User: The target is a 3-hydroxymyristoyl/3-hydroxydecanoyl-(acyl carrier protein) dehydratase from Ruminobacter, possibly a single domain of it. The binder is a 120-residue nanobody.

Target sequence: MNLPDFGKSEVSENSLRIQARFPEKLDWFNGHFEYRKIFPGVGQLYVISRLAEKFFGINLNTDGVSFDTVKYNHMIFPETEAVISISVGNGSLSFVIADASDESMIYSQGKISFGK

Starting binder: QWQLVESGGGLVQAGGSLRLSCTASGFAVSDYVMAWYRQTAGNEREWVAFIFPDGLKVYAKSVKGRFTISRDNAKNTVYLQMNSLKPEDTAVYYCATIRPESTDGGASHWGQGTPVTVSS

The two are predicted to dock like this:
Amino acid sequence: MNLPDFGKSEVSENSLRIQARFPEKLDWFNGHFEYRKIFPGVGQLYVISRLAEKFFGINLNTDGVSFDTVKYNHMIFPETEAVISISVGNGSLSFVIADASDESMIYSQGKISFGK
Amino acid sequence: QWQLVESGGGLVQAGGSLRLSCTASGFAVSDYVMAWYRQTAGNEREWVAFIFPDGLKVYAKSVKGRFTISRDNAKNTVYLQMNSLKPEDTAVYYCATIRPESTDGGASHWGQGTPVTVSS
Repeated sequence: MNLPDFGKSEVSENSLRIQARFPEKLDWFNGHFEYRKIFPGVGQLYVISRLAEKFFGINLNTDGVSFDTVKYNHMIFPETEAVISISVGNGSLSFVIADASDESMIYSQGKISFGK
Repeated sequence: QWQLVESGGGLVQAGGSLRLSCTASGFAVSDYVMAWYRQTAGNEREWVAFIFPDGLKVYAKSVKGRFTISRDNAKNTVYLQMNSLKPEDTAVYYCATIRPESTDGGASHWGQGTPVTVSS
């Protein structure tokens, strides 16, 4: 599975803010140019899961991850530039995928639970 | 022609276990996101678990720690091991695949479903 092109990141113990561009070449956008192409919700869950593993050390091979309260507010089209924000607290992560030019435009948001 | 055939459903007492199987034909389960969904009477289908080509597993909060998705690529089969079953797990369970070209981000192919009843 392909990941977006990640750019500048700001990392702390309990948070990540990372720039991401969704290039048309991603497998998630498969199809002909004349069809509407969307980065699917399941792909967004995949991206968030891999960021959580990389930046916060969540062991995906043992426990997997669970998602709660996911909202898909707007479609992500090819070449979208976004900022992905993840905040850690009390055995869970909150995430937001927002437009890089206008962060009040939320593509999706939700929570990840890990462990038991 | 892509087909998905579920099996393994049935009646089980609360606290019991069942293992669902989904055998695919026409495509390799290792190449696509495979999913289990469930549907209770009068409600829309809700996703339960995904398994991705690279082996990542994702669960709905309501089943995490009780259900395990897995696959056997040699048998072209996806499984859902359901432990510690509760009456609220009663539903028809569907195997599904999410093709990369899906425009709505949801499942593009479905099995016919296998019913599971959990009695108290």

What is the site like?

Model: It combines a largely hydrophobic helical surface, including target W28, V42, L45 and Y46, with a strand running from target V65 to D68. The nanobody's CDR2 spans both. Numbering is sequential along each chain, rather than by an antibody scheme. Every structure and effect on binding here is computed from a model of the interface, not measured.

User: Each round edits the incumbent, the best binder so far. Would L56→R likely compromise its hold on the target?

Model: Yes, a large loss is predicted. Binder L56, in CDR2, rests against target Y46, S49 and L60, whereas the arginine variant cannot be placed reliably. A long, charged side chain probably suits this mostly nonpolar patch poorly.

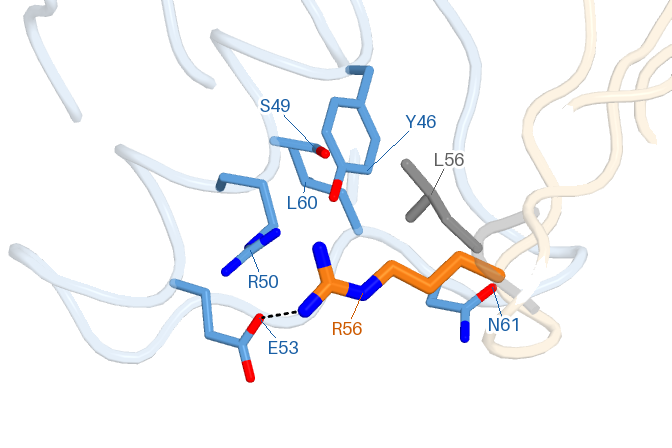
L56→R near target Y46, S49 and L60, with the old side chain gray, the new one orange and target residues blue. Each close-up shows one of several predicted models, with close polar atoms joined by dashes; the discussion ignores those that don't recur across predictions.

User: Could V33→M/K57→L weaken the interaction?

Model: Yes, it is predicted to. Binder V33, in CDR1, contacts target W28, while K57 in CDR2 shares a backbone hydrogen bond with target V65. The variant has no dependable pose. Methionine may crowd the tryptophan, but the edits' effects cannot be separated.

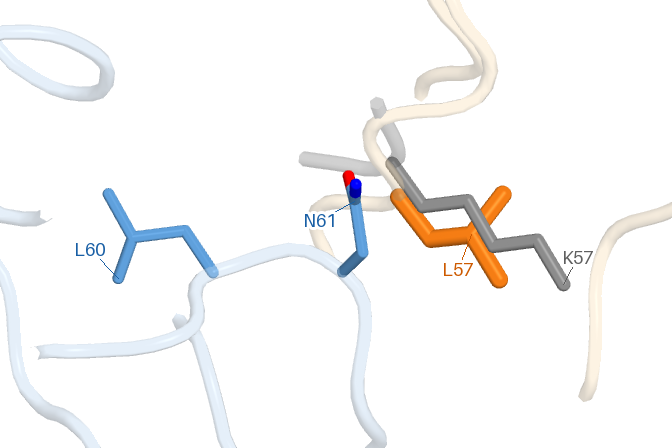
K57→L beside target L60 and N61.

User: I'm thinking about E101→S/G105→P in CDR3. Worth it?

Model: Not for binding; no real change is expected. Binder E101 has no steady partner, and serine only grazes target D27 and N30. Binder G105 brushes target G41 and V42, proline only the latter, and binder P100 loses its contact with target N30. The start remains the incumbent.

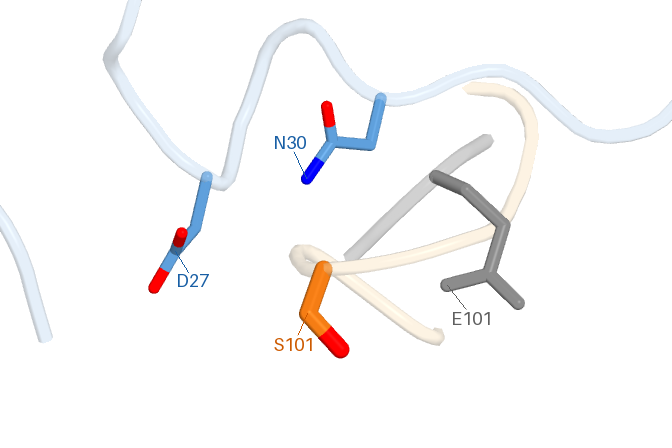
E101→S near target D27 and N30, with the old binder laid onto the new pose.

User: Would V33→W/P53→V likely compromise the hold?

Model: Yes, the modelled hold loosens. Binder V33 lies against target W28, and P53 in CDR2 against target M1. The variant's placement is uncertain, so both excess bulk from tryptophan and lost loop rigidity from replacing proline remain possible causes.

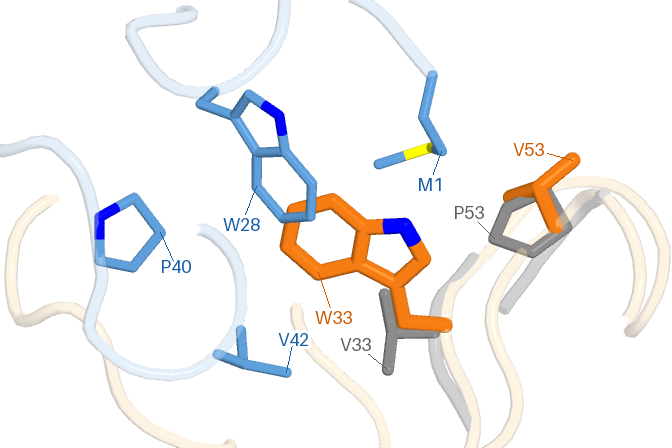
V33→W/P53→V near target M1 and W28, with the variant laid onto the earlier pose.

User: Could L56→I/G105→W weaken the interaction?

Model: Yes, weaker binding is expected. Isoleucine branches nearer the backbone and may fit target Y46, S49 and L60 less well than leucine. Tryptophan adds bulk where glycine skims target G41 and V42. Without a trustworthy pose, neither explanation can be checked.

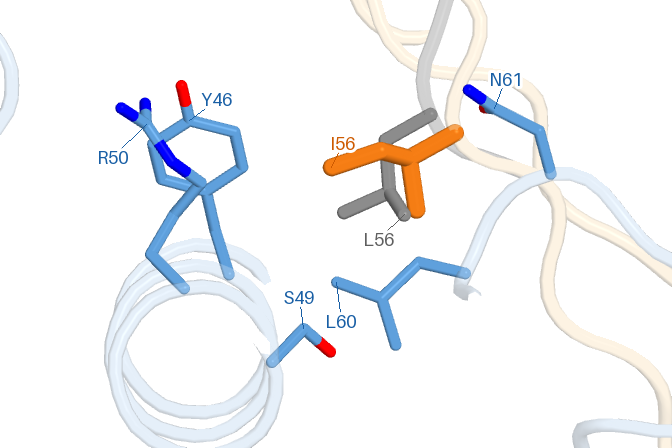
L56→I among target Y46, S49 and L60.

User: Is F50→Y/D54→A in CDR2 worth trying?

Model: Probably not; binding is predicted to fall sharply. Binder F50 contacts target V42, while binder D54 hydrogen-bonds to target Y46 and forms a salt bridge with target R50. Alanine can make neither polar link, a plausible cause, though the edits come together and the new arrangement is unresolved.

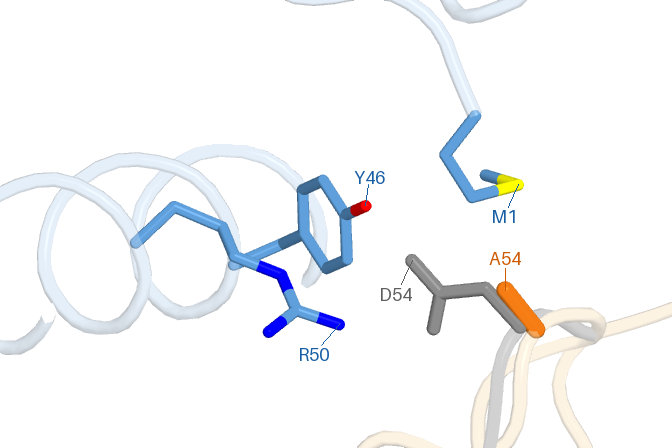
D54→A near target Y46 and R50, with the variant laid onto the earlier pose.

User: Would Y59→S/P100→H likely compromise the hold?

Model: Yes, a weaker hold is predicted. Binder Y59, in CDR2, pairs its backbone with target V65 and F67, and binder P100 leans on target N30. No reliable pose emerges. Serine may support the strand pairing less well, or histidine may fit poorly in CDR3.

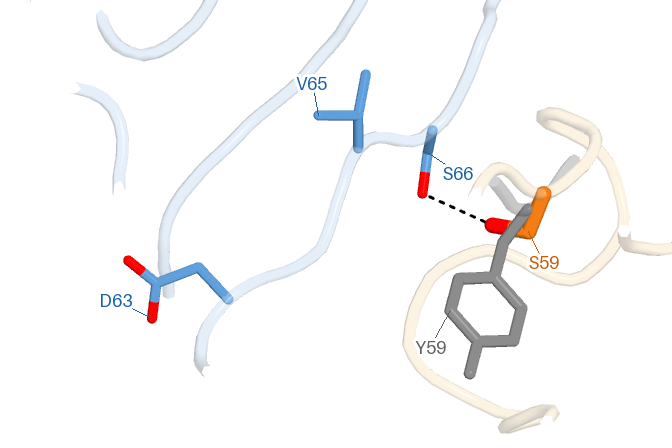
Y59→S beside target D63, V65 and S66.

User: Could L56→I/P100→T weaken the interaction?

Model: Yes, the computed interaction weakens. The edits replace the leucine facing target Y46, S49 and L60 and the proline facing target N30, leaving the new contacts unknown. Isoleucine at binder position 56 now features in two losses, which is suggestive, although neither isolates it.

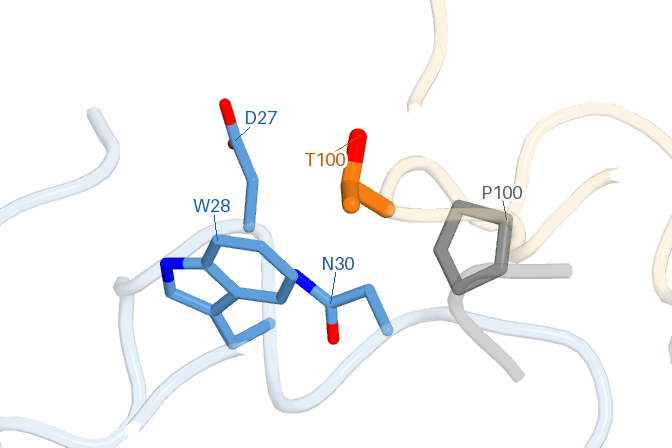
P100→T near target D27, W28 and N30.

User: I'm considering L56→R/T103→A. Worth it?

Model: Probably not; a steep drop in binding is predicted. Binder T103, in CDR3, only skims target I38, and the variant settles into no convincing position. Arginine alone already gives a large loss, so it is the likely cause.

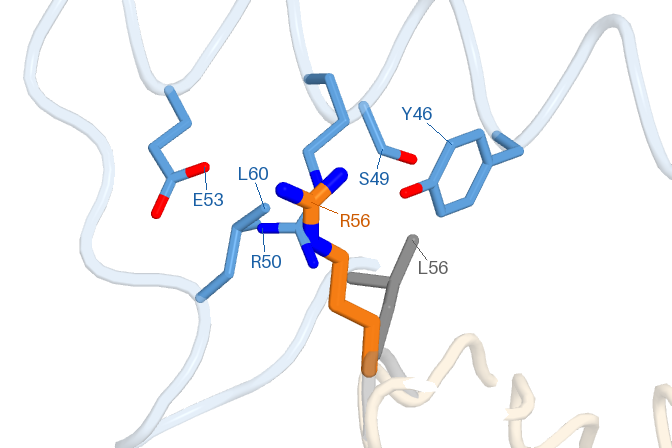
L56→R near target Y46, S49 and L60, with the variant laid onto the earlier pose.

User: Would F52→N/L56→V likely compromise the hold?

Model: Yes, severely, according to the prediction. Binder F52, in CDR2, nestles among target W28, V42 and Y46, and binder L56 meets that same tyrosine. The new pose is uncertain, but polar asparagine and shorter valine would both offer these helices less hydrophobic surface.

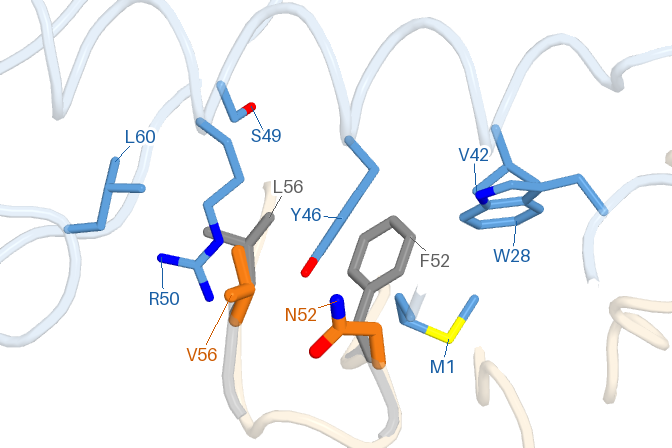
F52→N/L56→V near target W28, V42, Y46 and L60, with the variant laid onto the earlier pose.

User: Could V58→I weaken the interaction?

Model: Unlikely; it is predicted to strengthen it. Binder V58, in CDR2, contacts target V65 and F67. Isoleucine keeps F67 and trades V65 for the helical L45, so its extra carbon plausibly fills space between the target's strand and helix. This variant becomes the incumbent.

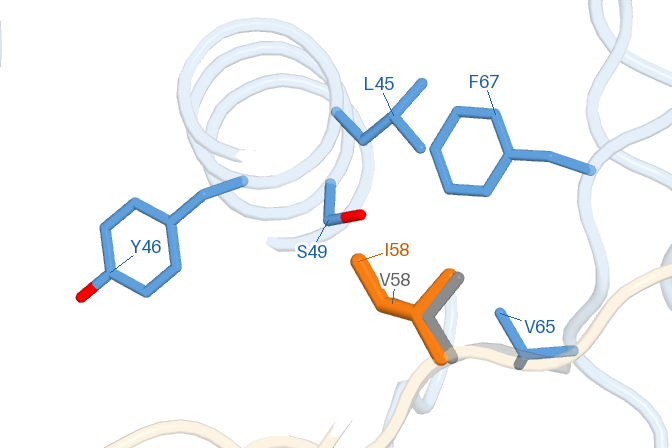
V58→I among target L45, V65 and F67.

User: What about adding F50→Y/T103→P? Worth it?

Model: Probably, yes. A gain in binding is predicted. Tyrosine keeps the contact with target V42, while proline lightly meets target F33 as well as I38. These small shifts hardly explain the gain, though proline may steady CDR3. Both edits carry forward, and tyrosine's acceptance here points toward D54→A as the earlier pair's problem.

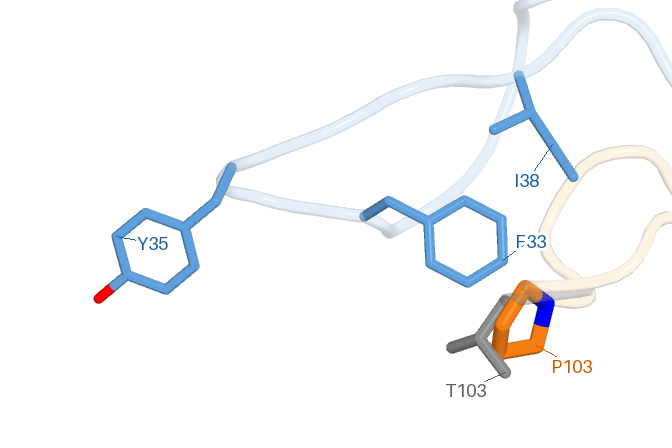
T103→P near target F33, Y35 and I38.

User: Would V33→P likely compromise the hold?

Model: Yes, the hold is expected to weaken. Valine sits against target W28, whereas proline only grazes it and target M1. The looser packing probably matters, and proline may also constrain CDR1 unfavorably. Valine stays.

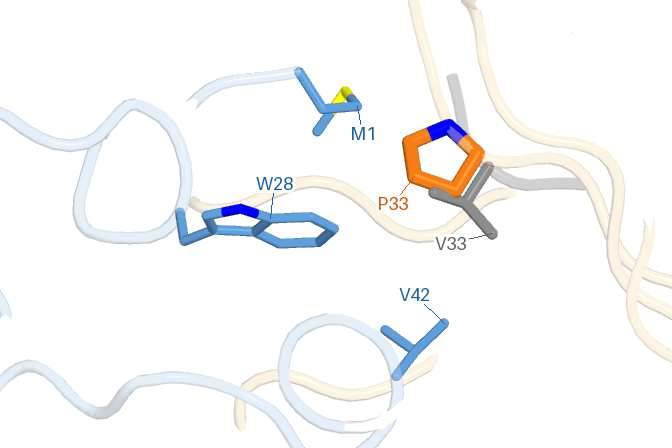
V33→P beside target M1, W28 and V42.

User: Could Y59→V/P103→W weaken the interaction?

Model: Yes, a weaker interaction is predicted. Valine retains the contact with target S66 and the backbone bond to F67, but loses the bond to V65. Tryptophan reaches much further than proline, contacting target I38 and Y72 through M75. Both it and binder S102 form backbone bonds with target G41, while binder E101 leaves target G31. The added contacts may fail to repay poorer strand pairing or a rearranged CDR3, and the incumbent stands.

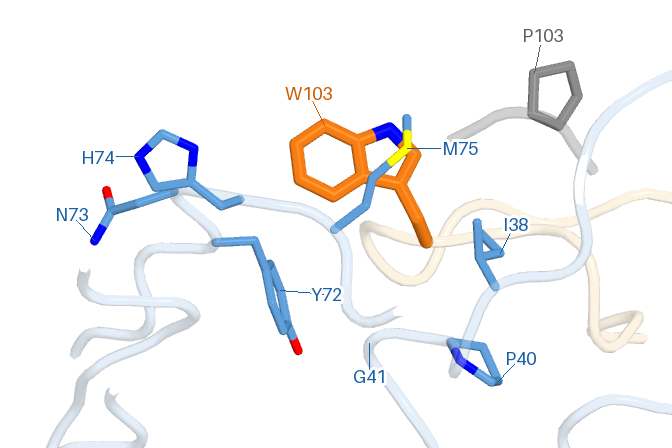
P103→W near target I38, G41 and Y72 through M75, with the old binder laid onto the new pose.

User: Is E101→S worth trying alone?

Model: Not for binding, which is expected to stay similar. In this incumbent, binder E101 lies against target G31 and F33. Serine instead hydrogen-bonds to the backbone of target F29, and binder P100 loses target N30. The exchange appears roughly even, so glutamate stays.

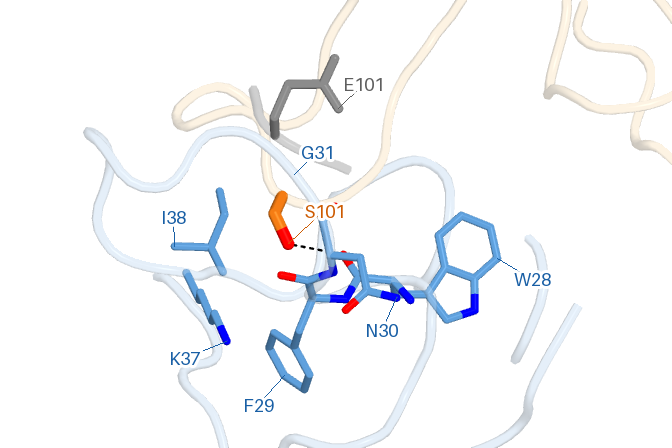
E101→S near target F29, N30 and G31, with the old binder laid onto the new pose.

User: Would K57→L/P100→G likely compromise the hold?

Model: Unlikely; the modelled hold tightens. In the incumbent, binder K57 merely brushes target L60, and with leucine the starting backbone bond to target V65 returns. Glycine only skims target W28, N30 and F33, where proline presses against the first two, and binder E101 loses target G31. Better strand pairing or a freer CDR3 could be responsible. K57→L also appears in a loss alongside V33→M, so it cannot take the credit alone. Both edits are kept.

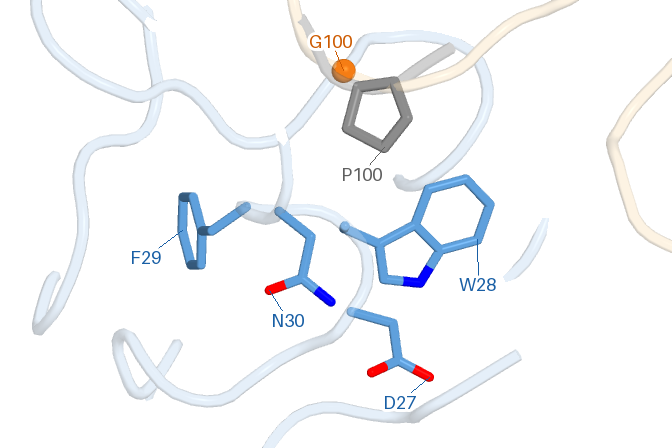
P100→G near target W28 and N30.

User: Which design ranks best overall?

Model: The one carrying F50→Y/K57→L/V58→I/P100→G/T103→P. It is predicted to bind far better than the start, with moderate confidence in the modelled interface.

Final binder: QWQLVESGGGLVQAGGSLRLSCTASGFAVSDYVMAWYRQTAGNEREWVAYIFPDGLLIYAKSVKGRFTISRDNAKNTVYLQMNSLKPEDTAVYYCATIRGESPDGGASHWGQGTPVTVSS

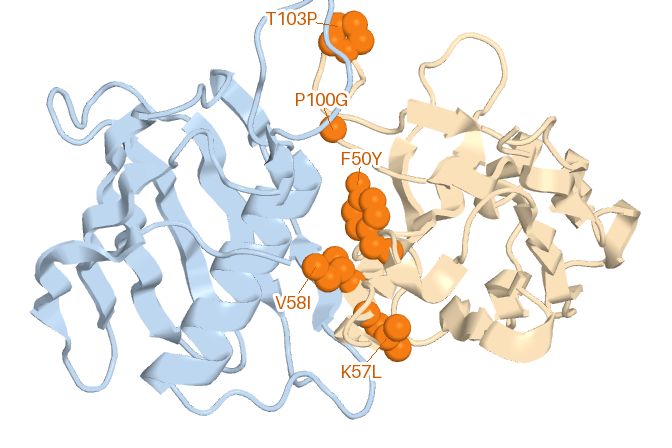
The whole final complex, with the target pale blue, the binder pale orange and side chains that differ from the start as orange spheres.

User: So what does this target want from a binder?

Model: The predictions favor a CDR2 that covers the helical surface with hydrophobic side chains while pairing with the strand. On the binder, that means aromatics at 50 and 52 against target V42, leucine at 56 by target Y46 and L60, and isoleucine at 58 between target L45 and F67, the only gain traced to a single edit. Binder D54 supplies polar links to target Y46 and R50, and the backbones of binder L57 and Y59 engage the target strand at V65 and F67.

Elsewhere, they favor keeping binder V33 against target W28. The binder's framework W47 and K61 meet target F67 and D68 respectively, though neither is varied. CDR3 accepts serine at 101, and glycine at 100 and proline at 103 each belong to a favored pair.

They disfavor arginine at binder position 56 and proline at 33. Paired edits also caution against larger residues at 33, beta-branched ones at 56, and giving up the aromatics at 52 and 59 or the acid at 54. Extra CDR3 contacts alone do not guarantee better predicted binding.